Editing a nanobody against an Arthrobacter NUDIX domain-containing protein

The target, a NUDIX domain-containing protein from Arthrobacter: MLHGTAATVVLMRDHPDGLQVLMLERPRHRGSFAGAWVFPGGRVDPEDYALPGEEDDSDDGELAAARRAAVRETAEETGLHLQEPDLVGLSCWVPPPETPRRYKTWFFLAEAPEGEVLLSPDEHVDAVWLTPAEAFRRQRAGTLELFPPTWVTLHGLLGSETVAAALTAAAQAVPQTYATRRLPGHVPPAMVWQGDPGYPGDPGEEPEKPGEPEKRHRLIMDGNNWSYERTP

The starting nanobody, numbered sequentially along the chain: QVQLQESGGGLVQAGGSLRLSCAASGYTDLIAPLGWYRQAPGKEREFVAAINTGGIAHYADSVKGRFTISRDNAKNTVYLQMNSLKPEDTAVYYCAAKGYFEGEFSYWGQGTQVTVSS

In silico complex, binder last:
């Protein structure tokens, strides 16, 4: 049962070192675990949905609300101002059923607008522009904690040299849905998605034909050295 | 869901040692690194130490050199070895974890009392 919907924005900029993304650090001491780094984003509010008389509870209506929330949250958290057409849909993430507070999260790509990042001190303690490769180096070193949706998103950007290339690739694709499941008993821990032979399918549906044994769509979370296996 | 169970608290003289344990159970593949926080009477809860699944540890400045955190991934258990204890280390010590797919809330144990007498 979903608790709600959220939106996340991968703000990107070109840099001599390569495409960089903006990441924000969560506070360490107020019941939050230390060192978690996230993209800007937050919950979709009722006000983000269409006006009265514009009801649409399909994925298209939810996506439209998520797009409006993404603009609002980016301004609130970073002081950077986007317009809705600046956002290109990238993916949608559904947490495992075993998660007690499940938020379906839409991920968008956007070129960073001009301006300095101005943090809300109650929400985030630092901001940094990183290439995906540098984020992974910091994860391996233990100085930056990444969670699976952020990790997979950064991994997908490794092949993009410029903001324009990343936006074009995302605009030409259908946003991918990641309905995450655990791979129970796997050591080290692993998460799986549709296409992997370990994927259990959706609850209440008839079993689908098992995937071929060589097919993969999984994230293996081996200490600080995670690996993503995905066959075409 | 995930449950965290602390043990090892107690009363000890200044300069002594204690070892705390925190065992995680349930869907432990859904949680990020485990760590320790403490709360003294009348004070806010403060970070003590944390260790990720890869063995990388972080410490508050107030405990560096005296406390050592370690992890047994096979048992989903972390340990806090507390040496050279001081009366100001007196607190309830809480084991904590953050879910990989959850927002701002973390999992917390019930806490274990550590009392350091002069």
């Amino acid at each position: 049962m979903l608790h709600g919907t959220a939106a996340t924005v991968v703000l990107m900029r070109d840099h001599p070192d390569g495409l960089q993304v903006l990441m924000l650090e969560r506070p360490r001491h107020r019941g939050s675990f230390a060192g978690a780094w996230v993209f800007p984003g937050g919950r979709v509010d009722p006000e983000d949905y269409a006006l009265p008389g514009e009801e649409d509870d399909s994925d298209d209506g939810e996506l439209a609300a998520a797009r409006r929330a993404a603009v609002r949250e980016t301004a609130e958290e970073t002081g950077l101002h986007l317009q809705e057409p600046d956002l290109v849909g990238l993916s949608c993430w559904v947490p495992p059923p075993e998660t007690p507070r499940r938020y379906k999260t839409w991920f968008f790509l956007a070129e960073a607008p001009e301006g300095e990042v101005l943090l809300s001190p109650d929400e985030h303690v630092d901001a940094v522009w990183l290439t995906p490769a540098e984020a992974f180096r910091r994860q391996r070193a233990g100085t930056l904690e990444l969670f699976p949706p952020t990790w997979v998103t950064l991994h997908g950007l490794l092949g993009s040299e410029t903001v324009a290339a990343a936006l074009t690739a995302a605009a030409q694709a259908v946003p991918q849905t990641y309905a995450t499941r655990r791979l129970p008993g796997h050591v080290p821990p692993a998460m799986v998605w549709q296409g992997d032979p370990g994927y259990p399918g959706d609850p209440g549906e008839e079993p689908e034909k098992p995937g071929e044994p060589e097919k993969r769509h999984r994230l293996i979370m081996d200490g600080n050295n995670w690996s993503y296996e995905r066959t075409p | 869901q995930v449950q965290l169970q602390e043990s090892g608290g107690g009363l000890v003289q200044a300069g002594g040692s204690l070892r705390l344990s925190c065992a995680a159970s349930g869907y432990t593949d859904l949680i990020a690194p485990l760590g320790w926080y403490r709360q003294a009477p009348g004070k806010e809860r403060e970070f003590v130490a944390a260790i990720n699944t890869g063995g990388i540890a972080h410490y508050a400045d107030s405990v560096k050199g005296r406390f050592t955190i370690s992890r047994d991934n096979a048992k989903n258990t972390v340990y806090l070895q507390m040496n050279s204890l001081k009366p100001e280390d007196t607190a309830v010590y809480y084991c904590a974890a953050k879910g990989y797919f959850e927002g701002e809330f973390s999992y917390w144990g019930q806490g274990t009392q550590v009392t350091v007498s002069s």

All structures and binding effects described here were predicted by computer and should not be taken as experimental results.

1. The first mutant carried F101Y in CDR3. The binder's Phe101 lay against a largely nonpolar patch formed by target Pro95, Pro96, Pro148, Pro149, Thr180 and Met191. F101Y yielded a binder predicted to grip the target less firmly than the parent sequence, here the starting design, and was dropped. Tyrosine kept the same partners, but neighboring binder Tyr100 lost touch with target Met221. The added hydroxyl may have been awkward to bury among prolines.

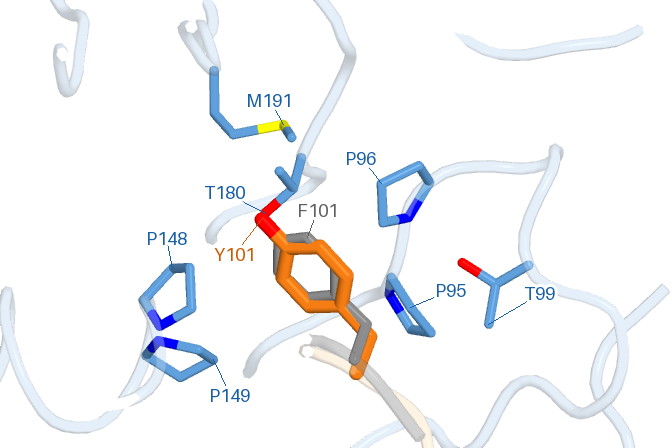
F101Y among target Pro95, Pro96, Pro148, Pro149, Thr180 and Met191, with the old side chain in gray, the new one in orange and target residues in blue. Here and below, any dashes link polar atoms that lie close in one sampled model; the text goes by what most predictions agree on, which may be fewer bonds.

2. Next came L30F/G99Q/S106Y. Binder Leu30, in CDR1, rested against target Pro96, Glu98, Arg182 and Met191. In CDR3, Gly99 grazed target Phe147 and Ser106 had no lasting contact. The prediction for L30F/G99Q/S106Y: a far worse binder, which was discarded. The mutant could not be placed reliably on the target. Every edit added bulk, so crowding was plausible, but none could be blamed individually.

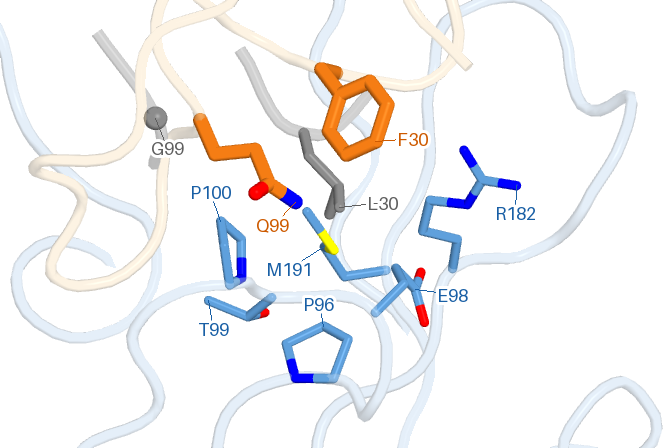
L30F and G99Q, with target Pro96, Glu98, Thr99, Pro100, Arg182 and Met191.

3. F101L/Y107H altered the binder's Phe101, in the proline-rich patch, and Tyr107, a CDR3 residue that only brushed target Pro100. In this binder, the pair was predicted to reduce binding sharply, and the parent sequence stayed. No dependable bound arrangement emerged. Phe101 had much more contact to lose, which made it the likelier source of trouble, although this mutant could not separate the edits.

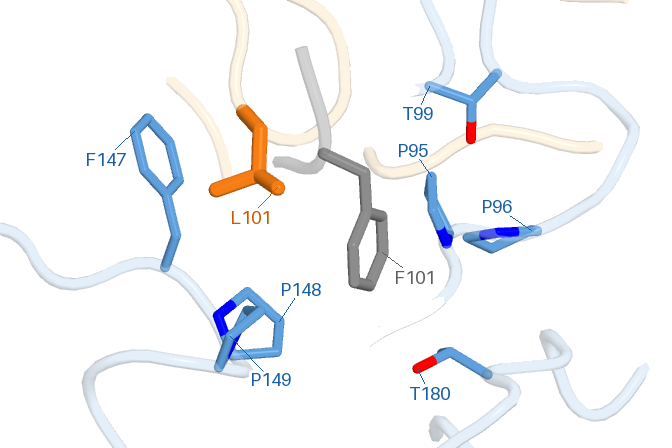
F101L, with target Pro95, Pro96, Phe147, Pro148, Pro149 and Thr180.

4. F101L was then made alone, replacing the binder ring that spanned the target's prolines with a smaller, branched side chain. The computed annotation for F101L was strongly affinity-reducing, and it was not kept. Again there was no trustworthy pose, so this edit sufficed for a loss like the previous one. Hydrophobicity alone seemed inadequate here. Flat aromatic faces stack well against proline rings, and leucine offers no such face.

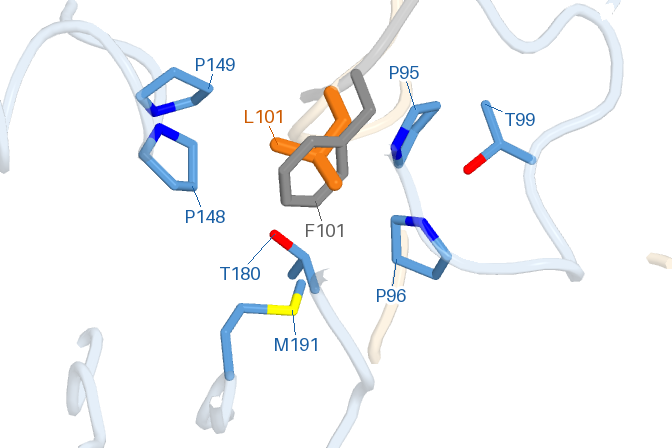
F101L, with target Pro95, Pro96, Pro148, Pro149, Thr180 and Met191.

5. In Y100G/S106Q, the binder gave up Tyr100, which nestled against target Phe147, Pro148, Met221 and Trp226, and Ser106, which had no steady partner. As I read the prediction, Y100G/S106Q was a large loss for binding, so it was set aside. Gly100 only skimmed target Phe147, and Gln106 found no partner. The nanobody shifted: its Leu30 left target Pro96 and Glu98 for Phe147, Pro148 and Met221, and its Asp29 no longer rested against target Arg182. Leu30 appeared to be moving into the vacated space, suggesting that the tyrosine had helped fix the binder's position.

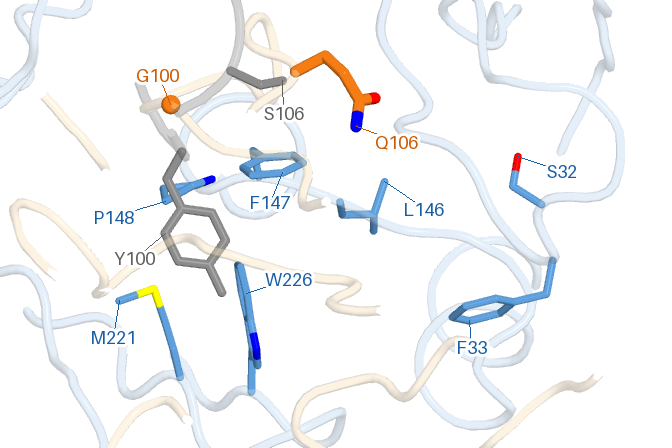
Y100G and S106Q, with target Ser32, Phe33, Phe147, Pro148, Met221 and Trp226.

6. N52R changed a binder CDR2 residue that hydrogen-bonded to target Asn224. Judged against the parent sequence, the mutant's predicted hold was neither firmer nor looser, and the edit was not adopted. Arg52 formed a salt bridge with target Glu145 in place of the hydrogen bond, while binder Thr53 met target Gly223 and binder Glu104 met target Arg26. One polar interaction had apparently been traded for another of similar worth.

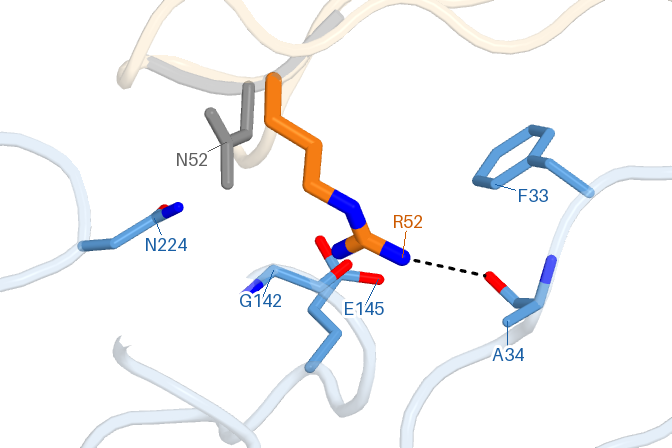
N52R, with target Phe33, Gly142, Glu145 and Asn224.

7. Y100Q/F101M replaced the adjacent CDR3 rings together, Tyr100 from beside target Phe147 and Trp226, and Phe101 from the proline-rich patch. It yielded a binder expected to grip much less firmly than the parent sequence, which was retained. The complex could not be modelled with confidence. Flexible glutamine and methionine were probably poor substitutes for rigid rings, though their separate effects were unknown.

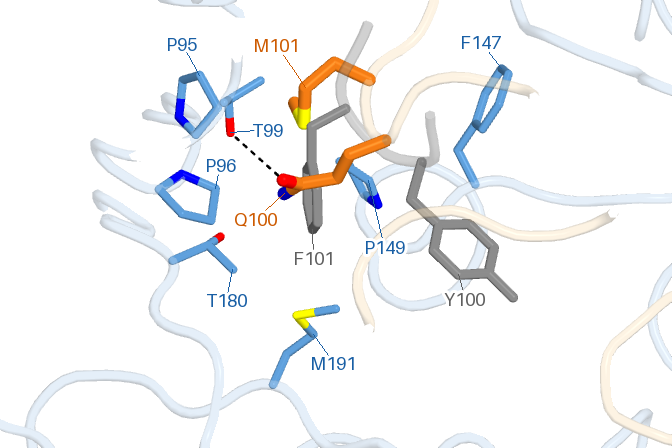
Y100Q and F101M, with target Pro95, Pro96, Phe147, Pro149, Thr180 and Met191.

8. T53N/I56T/G103E spanned CDR2 and CDR3. Binder Thr53 lightly touched target Gly223, Ile56 leaned on target Gly142, and Gly103 had no consistent contact. The modelled result for T53N/I56T/G103E: a better binder, which became the parent sequence. Asn53 remained at the fringe, Thr56 kept the Gly142 contact while adding a hydrogen bond to target Asn224, and Glu103 formed a salt bridge with target Arg26. Binder Phe47 also reached target Arg28, and binder Glu104 paired with target Arg43. Better polar matching may have explained the gain, but no edit could take sole credit.

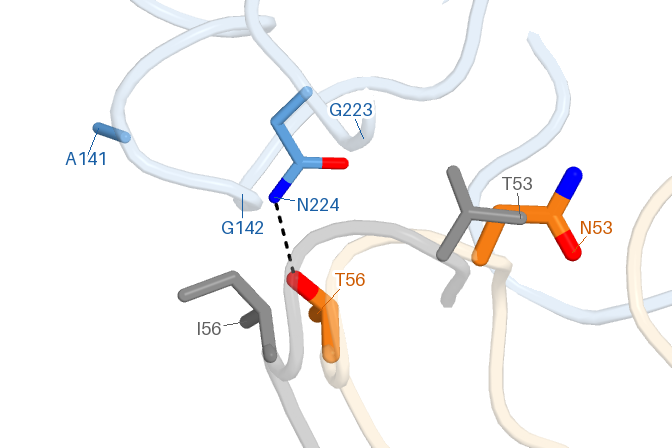
T53N and I56T, with target Ala141, Gly142, Gly223 and Asn224.

9. S106R was applied to the new parent sequence, in which binder Ser106 hydrogen-bonded to the backbone of target Gly31. In this binder, S106R was not predicted to alter binding appreciably, and it was left out. Arg106 had no stable partner, and binder Phe47 lost its contact with target Arg28. Neither lost interaction seemed to have contributed much.

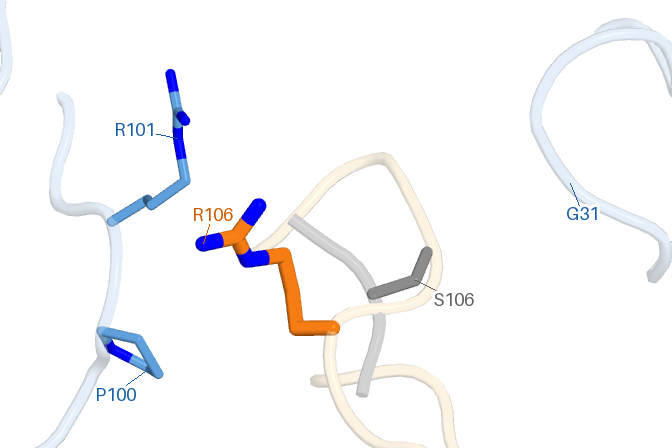
S106R, with target Gly31, Pro100 and Arg101.

10. A32R/F101Y/S106D changed binder Ala32, a CDR1 residue against target Phe147, along with Phe101 in the proline-rich patch and Ser106 at target Gly31. The predicted annotation for this combination was strongly affinity-reducing, and the parent sequence stood. Arg32 kept the Phe147 contact, formed a salt bridge with target Glu145 and bonded to the backbone of target Leu146. Tyr101 hydrogen-bonded to target Thr180 but lost Met191, and Asp106 just reached target Arg30. Meanwhile, binder Pro33, Asn52 and Thr56 lost contacts with target Phe33, Asn224 and Gly142, respectively. F101Y was a suspect, having fared poorly alone, and the new polar bonds evidently did not offset the losses.

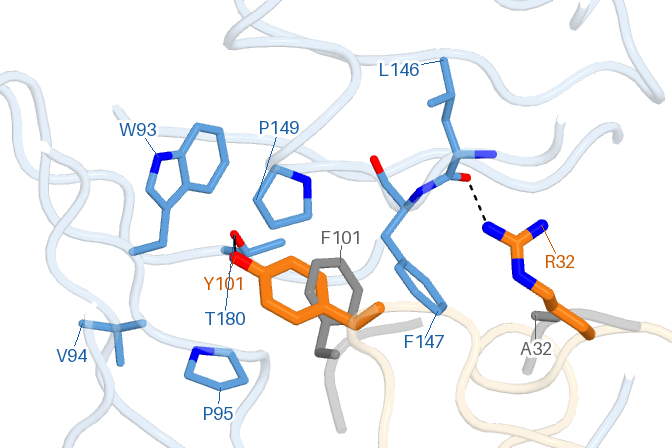
A32R and F101Y, with target Pro95, Leu146, Phe147, Pro149 and Thr180.

11. T56N/E103G revisited binder Thr56, which touched target Gly142 and bonded to Asn224, and Glu103, which paired with target Arg26. As I read the model, T56N/E103G was a non-event for binding, so Thr56 and Glu103 remained. Asn56 reproduced the threonine's contacts, Gly103 scarcely reached Arg26, and the salt bridge between binder Glu104 and target Arg43 disappeared. Unless Asn56 compensated, those bridges were worth little, as is common for charge pairs exposed to water.

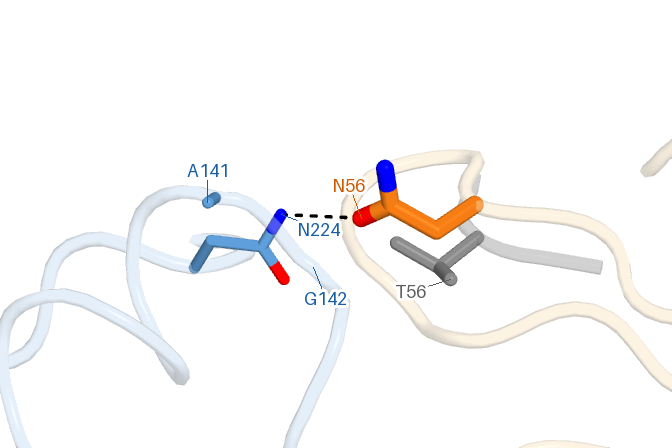
T56N, with target Ala141, Gly142 and Asn224.

12. L30F/N52R combined edits at binder Leu30, set against target Pro96, Glu98, Arg182 and Met191, and Asn52, now hydrogen-bonded to target Glu145 and Asn224. Judged against the parent sequence, the mutant's computed hold was far looser, and it was rejected. No reliable docking arrangement was found. N52R had been tolerated in the starting design, whereas both mutants containing L30F lacked a clear pose. That suggested phenylalanine fitted badly at position 30, although it was never tested alone.

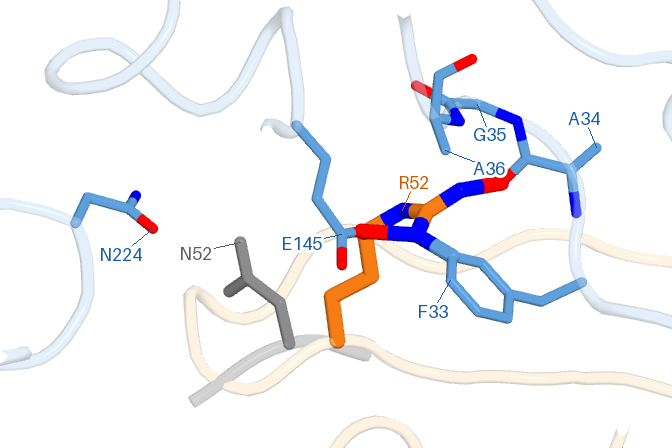
N52R, with target Phe33, Ala34, Glu145 and Asn224.

13. S106D, on its own, put a negative charge in place of the binder serine that bonded to the backbone of target Gly31. It yielded a binder predicted to grip the target more firmly, and this became the parent sequence. Asp106 made only glancing contact with target Gly31, Ser32 and Phe33, which did not explain the gain. Attraction to the target's nearby arginines was possible, but a positive charge here had carried no evident penalty. The large loss in the tenth mutant had thus probably depended on its other edits.

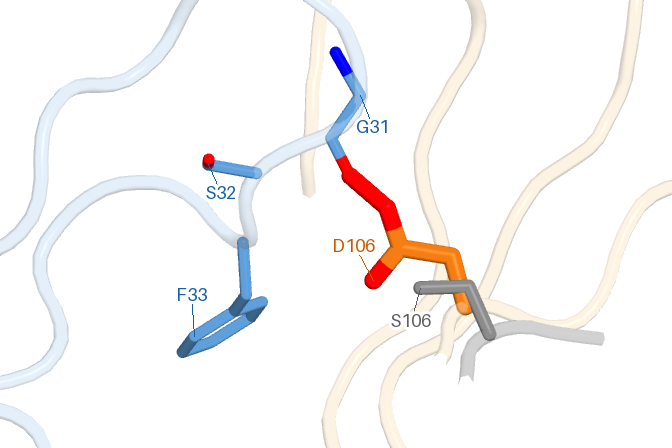
S106D, with target Gly31, Ser32 and Phe33.

14. N52T/F101Y/D106H altered binder Asn52, bonded to target Glu145 and Asn224, Phe101 in the proline-rich patch, and Asp106, loosely beside target Gly31 to Phe33. The forecast for N52T/F101Y/D106H: a much worse binder, not carried forward. Thr52 touched Glu145 but made neither hydrogen bond, Tyr101 lost target Met191, and His106 lay against target Arg101. Binder Ala32 and Tyr100 both parted from target Phe147. The damage could not be apportioned, but every mutant containing F101Y had lost ground.

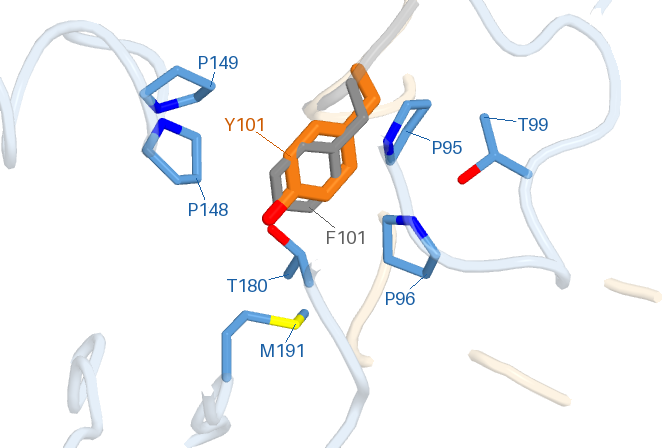
F101Y, with target Pro95, Pro96, Pro148, Pro149, Thr180 and Met191.

15. A32R/P33Y enlarged adjacent CDR1 residues. Binder Ala32 sat against target Phe147, and binder Pro33 against target Phe33 and Glu145. In this binder, A32R/P33Y was predicted to boost binding, and the mutant became the parent sequence. Arg32 lay along target Glu145 and Trp226 and hydrogen-bonded to Gln139 and the Leu146 backbone, while Tyr33 met target Phe33. The pose shifted, bringing binder Phe47 onto target Ser32 and Phe33 and letting binder Asn53 bond to the backbone of target Met221. Binder Leu30 lost target Met191, and binder Tyr37 lost target Gly31 and Ser32. Arginine's reach and the extra aromatic contact plausibly helped, but the credit belonged to the pair, especially as A32R had also appeared in a much poorer mutant.

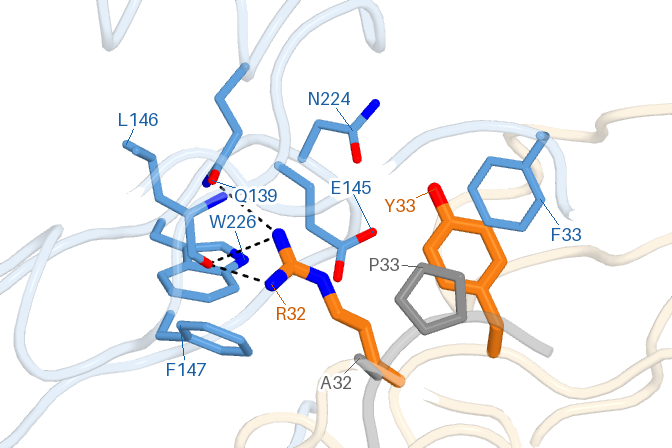
A32R and P33Y, with target Phe33, Gln139, Glu145, Leu146, Phe147 and Trp226.

16. Y27H exchanged the binder CDR1 ring that rested on target Glu98 and Arg182 for a smaller one. The computed annotation for Y27H was essentially affinity-neutral, and Tyr27 was kept. His27 preserved both contacts and added a hydrogen bond to Arg182. Either ring seemed adequate, perhaps because the new bond merely replaced one with water.

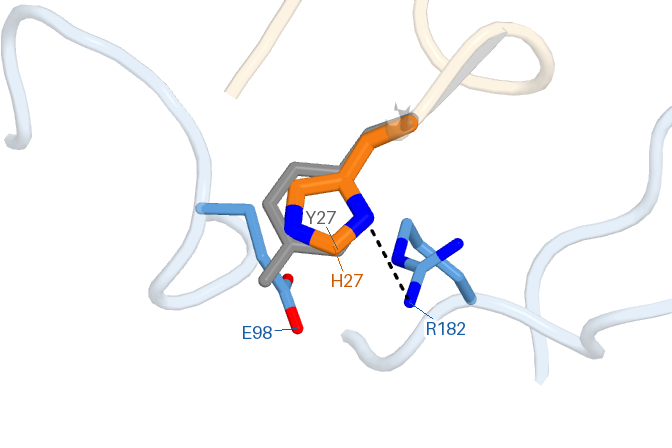
Y27H, with target Glu98 and Arg182.

17. D29L removed the charge of binder Asp29, a CDR1 residue that formed a salt bridge with target Arg182 and touched Pro189. To my reading of the prediction, D29L was a loss for binding, and it was not taken up. Leu29 retained only Pro189. Binder Leu30, Arg32 and Phe101 also lost contacts with target Pro96, Gln139 and Thr99, respectively. This salt bridge may have mattered because it steadied CDR1 and the interactions around it.

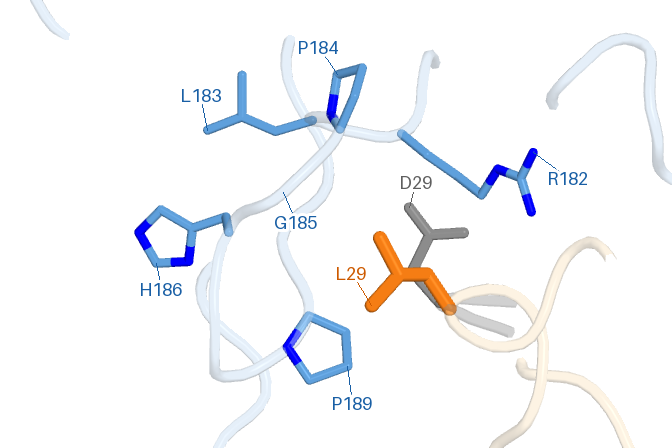
D29L, with target Arg182, Leu183, Pro184 and Pro189.

The best design overall was the fifteenth mutant, carrying A32R/P33Y/T53N/I56T/G103E/S106D. It was predicted to bind far better than the starting nanobody, with a confidently modelled interface.

Its sequence: QVQLQESGGGLVQAGGSLRLSCAASGYTDLIRYLGWYRQAPGKEREFVAAINNGGTAHYADSVKGRFTISRDNAKNTVYLQMNSLKPEDTAVYYCAAKGYFEEEFDYWGQGTQVTVSS

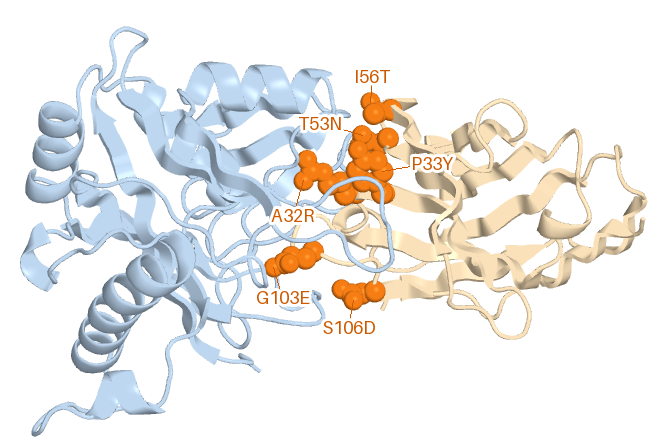
The final complex, with the target in pale blue, the binder in pale orange and side chains that differ from the start as orange spheres.

For this target, the predictions favored an aromatic core in CDR3. Binder Phe101 covered the patch around target Pro96, Pro148, Pro149 and Met191, while Tyr100 lay against target Pro148, Met221 and Trp226. Beside them, the models favored keeping leucine at binder position 30 and an acidic residue at 29, facing target Arg182. Arg32 and Tyr33 were favored as a pair, with the arginine reaching target Gln139 and Leu146 and the tyrosine joining binder Phe47 and Phe105 around target Phe33.

Around that core, the predictions favored small polar side chains at binder positions 52, 53 and 56, hydrogen-bonding to target Asn224 and the nearby backbone. Aspartate was preferred at 106, and in the final model it formed a salt bridge with target Arg101. Binder positions 27, 52 and 103 tolerated some change, and an added hydrogen bond or salt bridge did not guarantee a predicted gain.

The clearest edits to avoid were leucine or tyrosine at binder position 101 and leucine at 29. On the weaker evidence of combined edits, the predictions also argued against phenylalanine at 30 and against removing the ring at 100.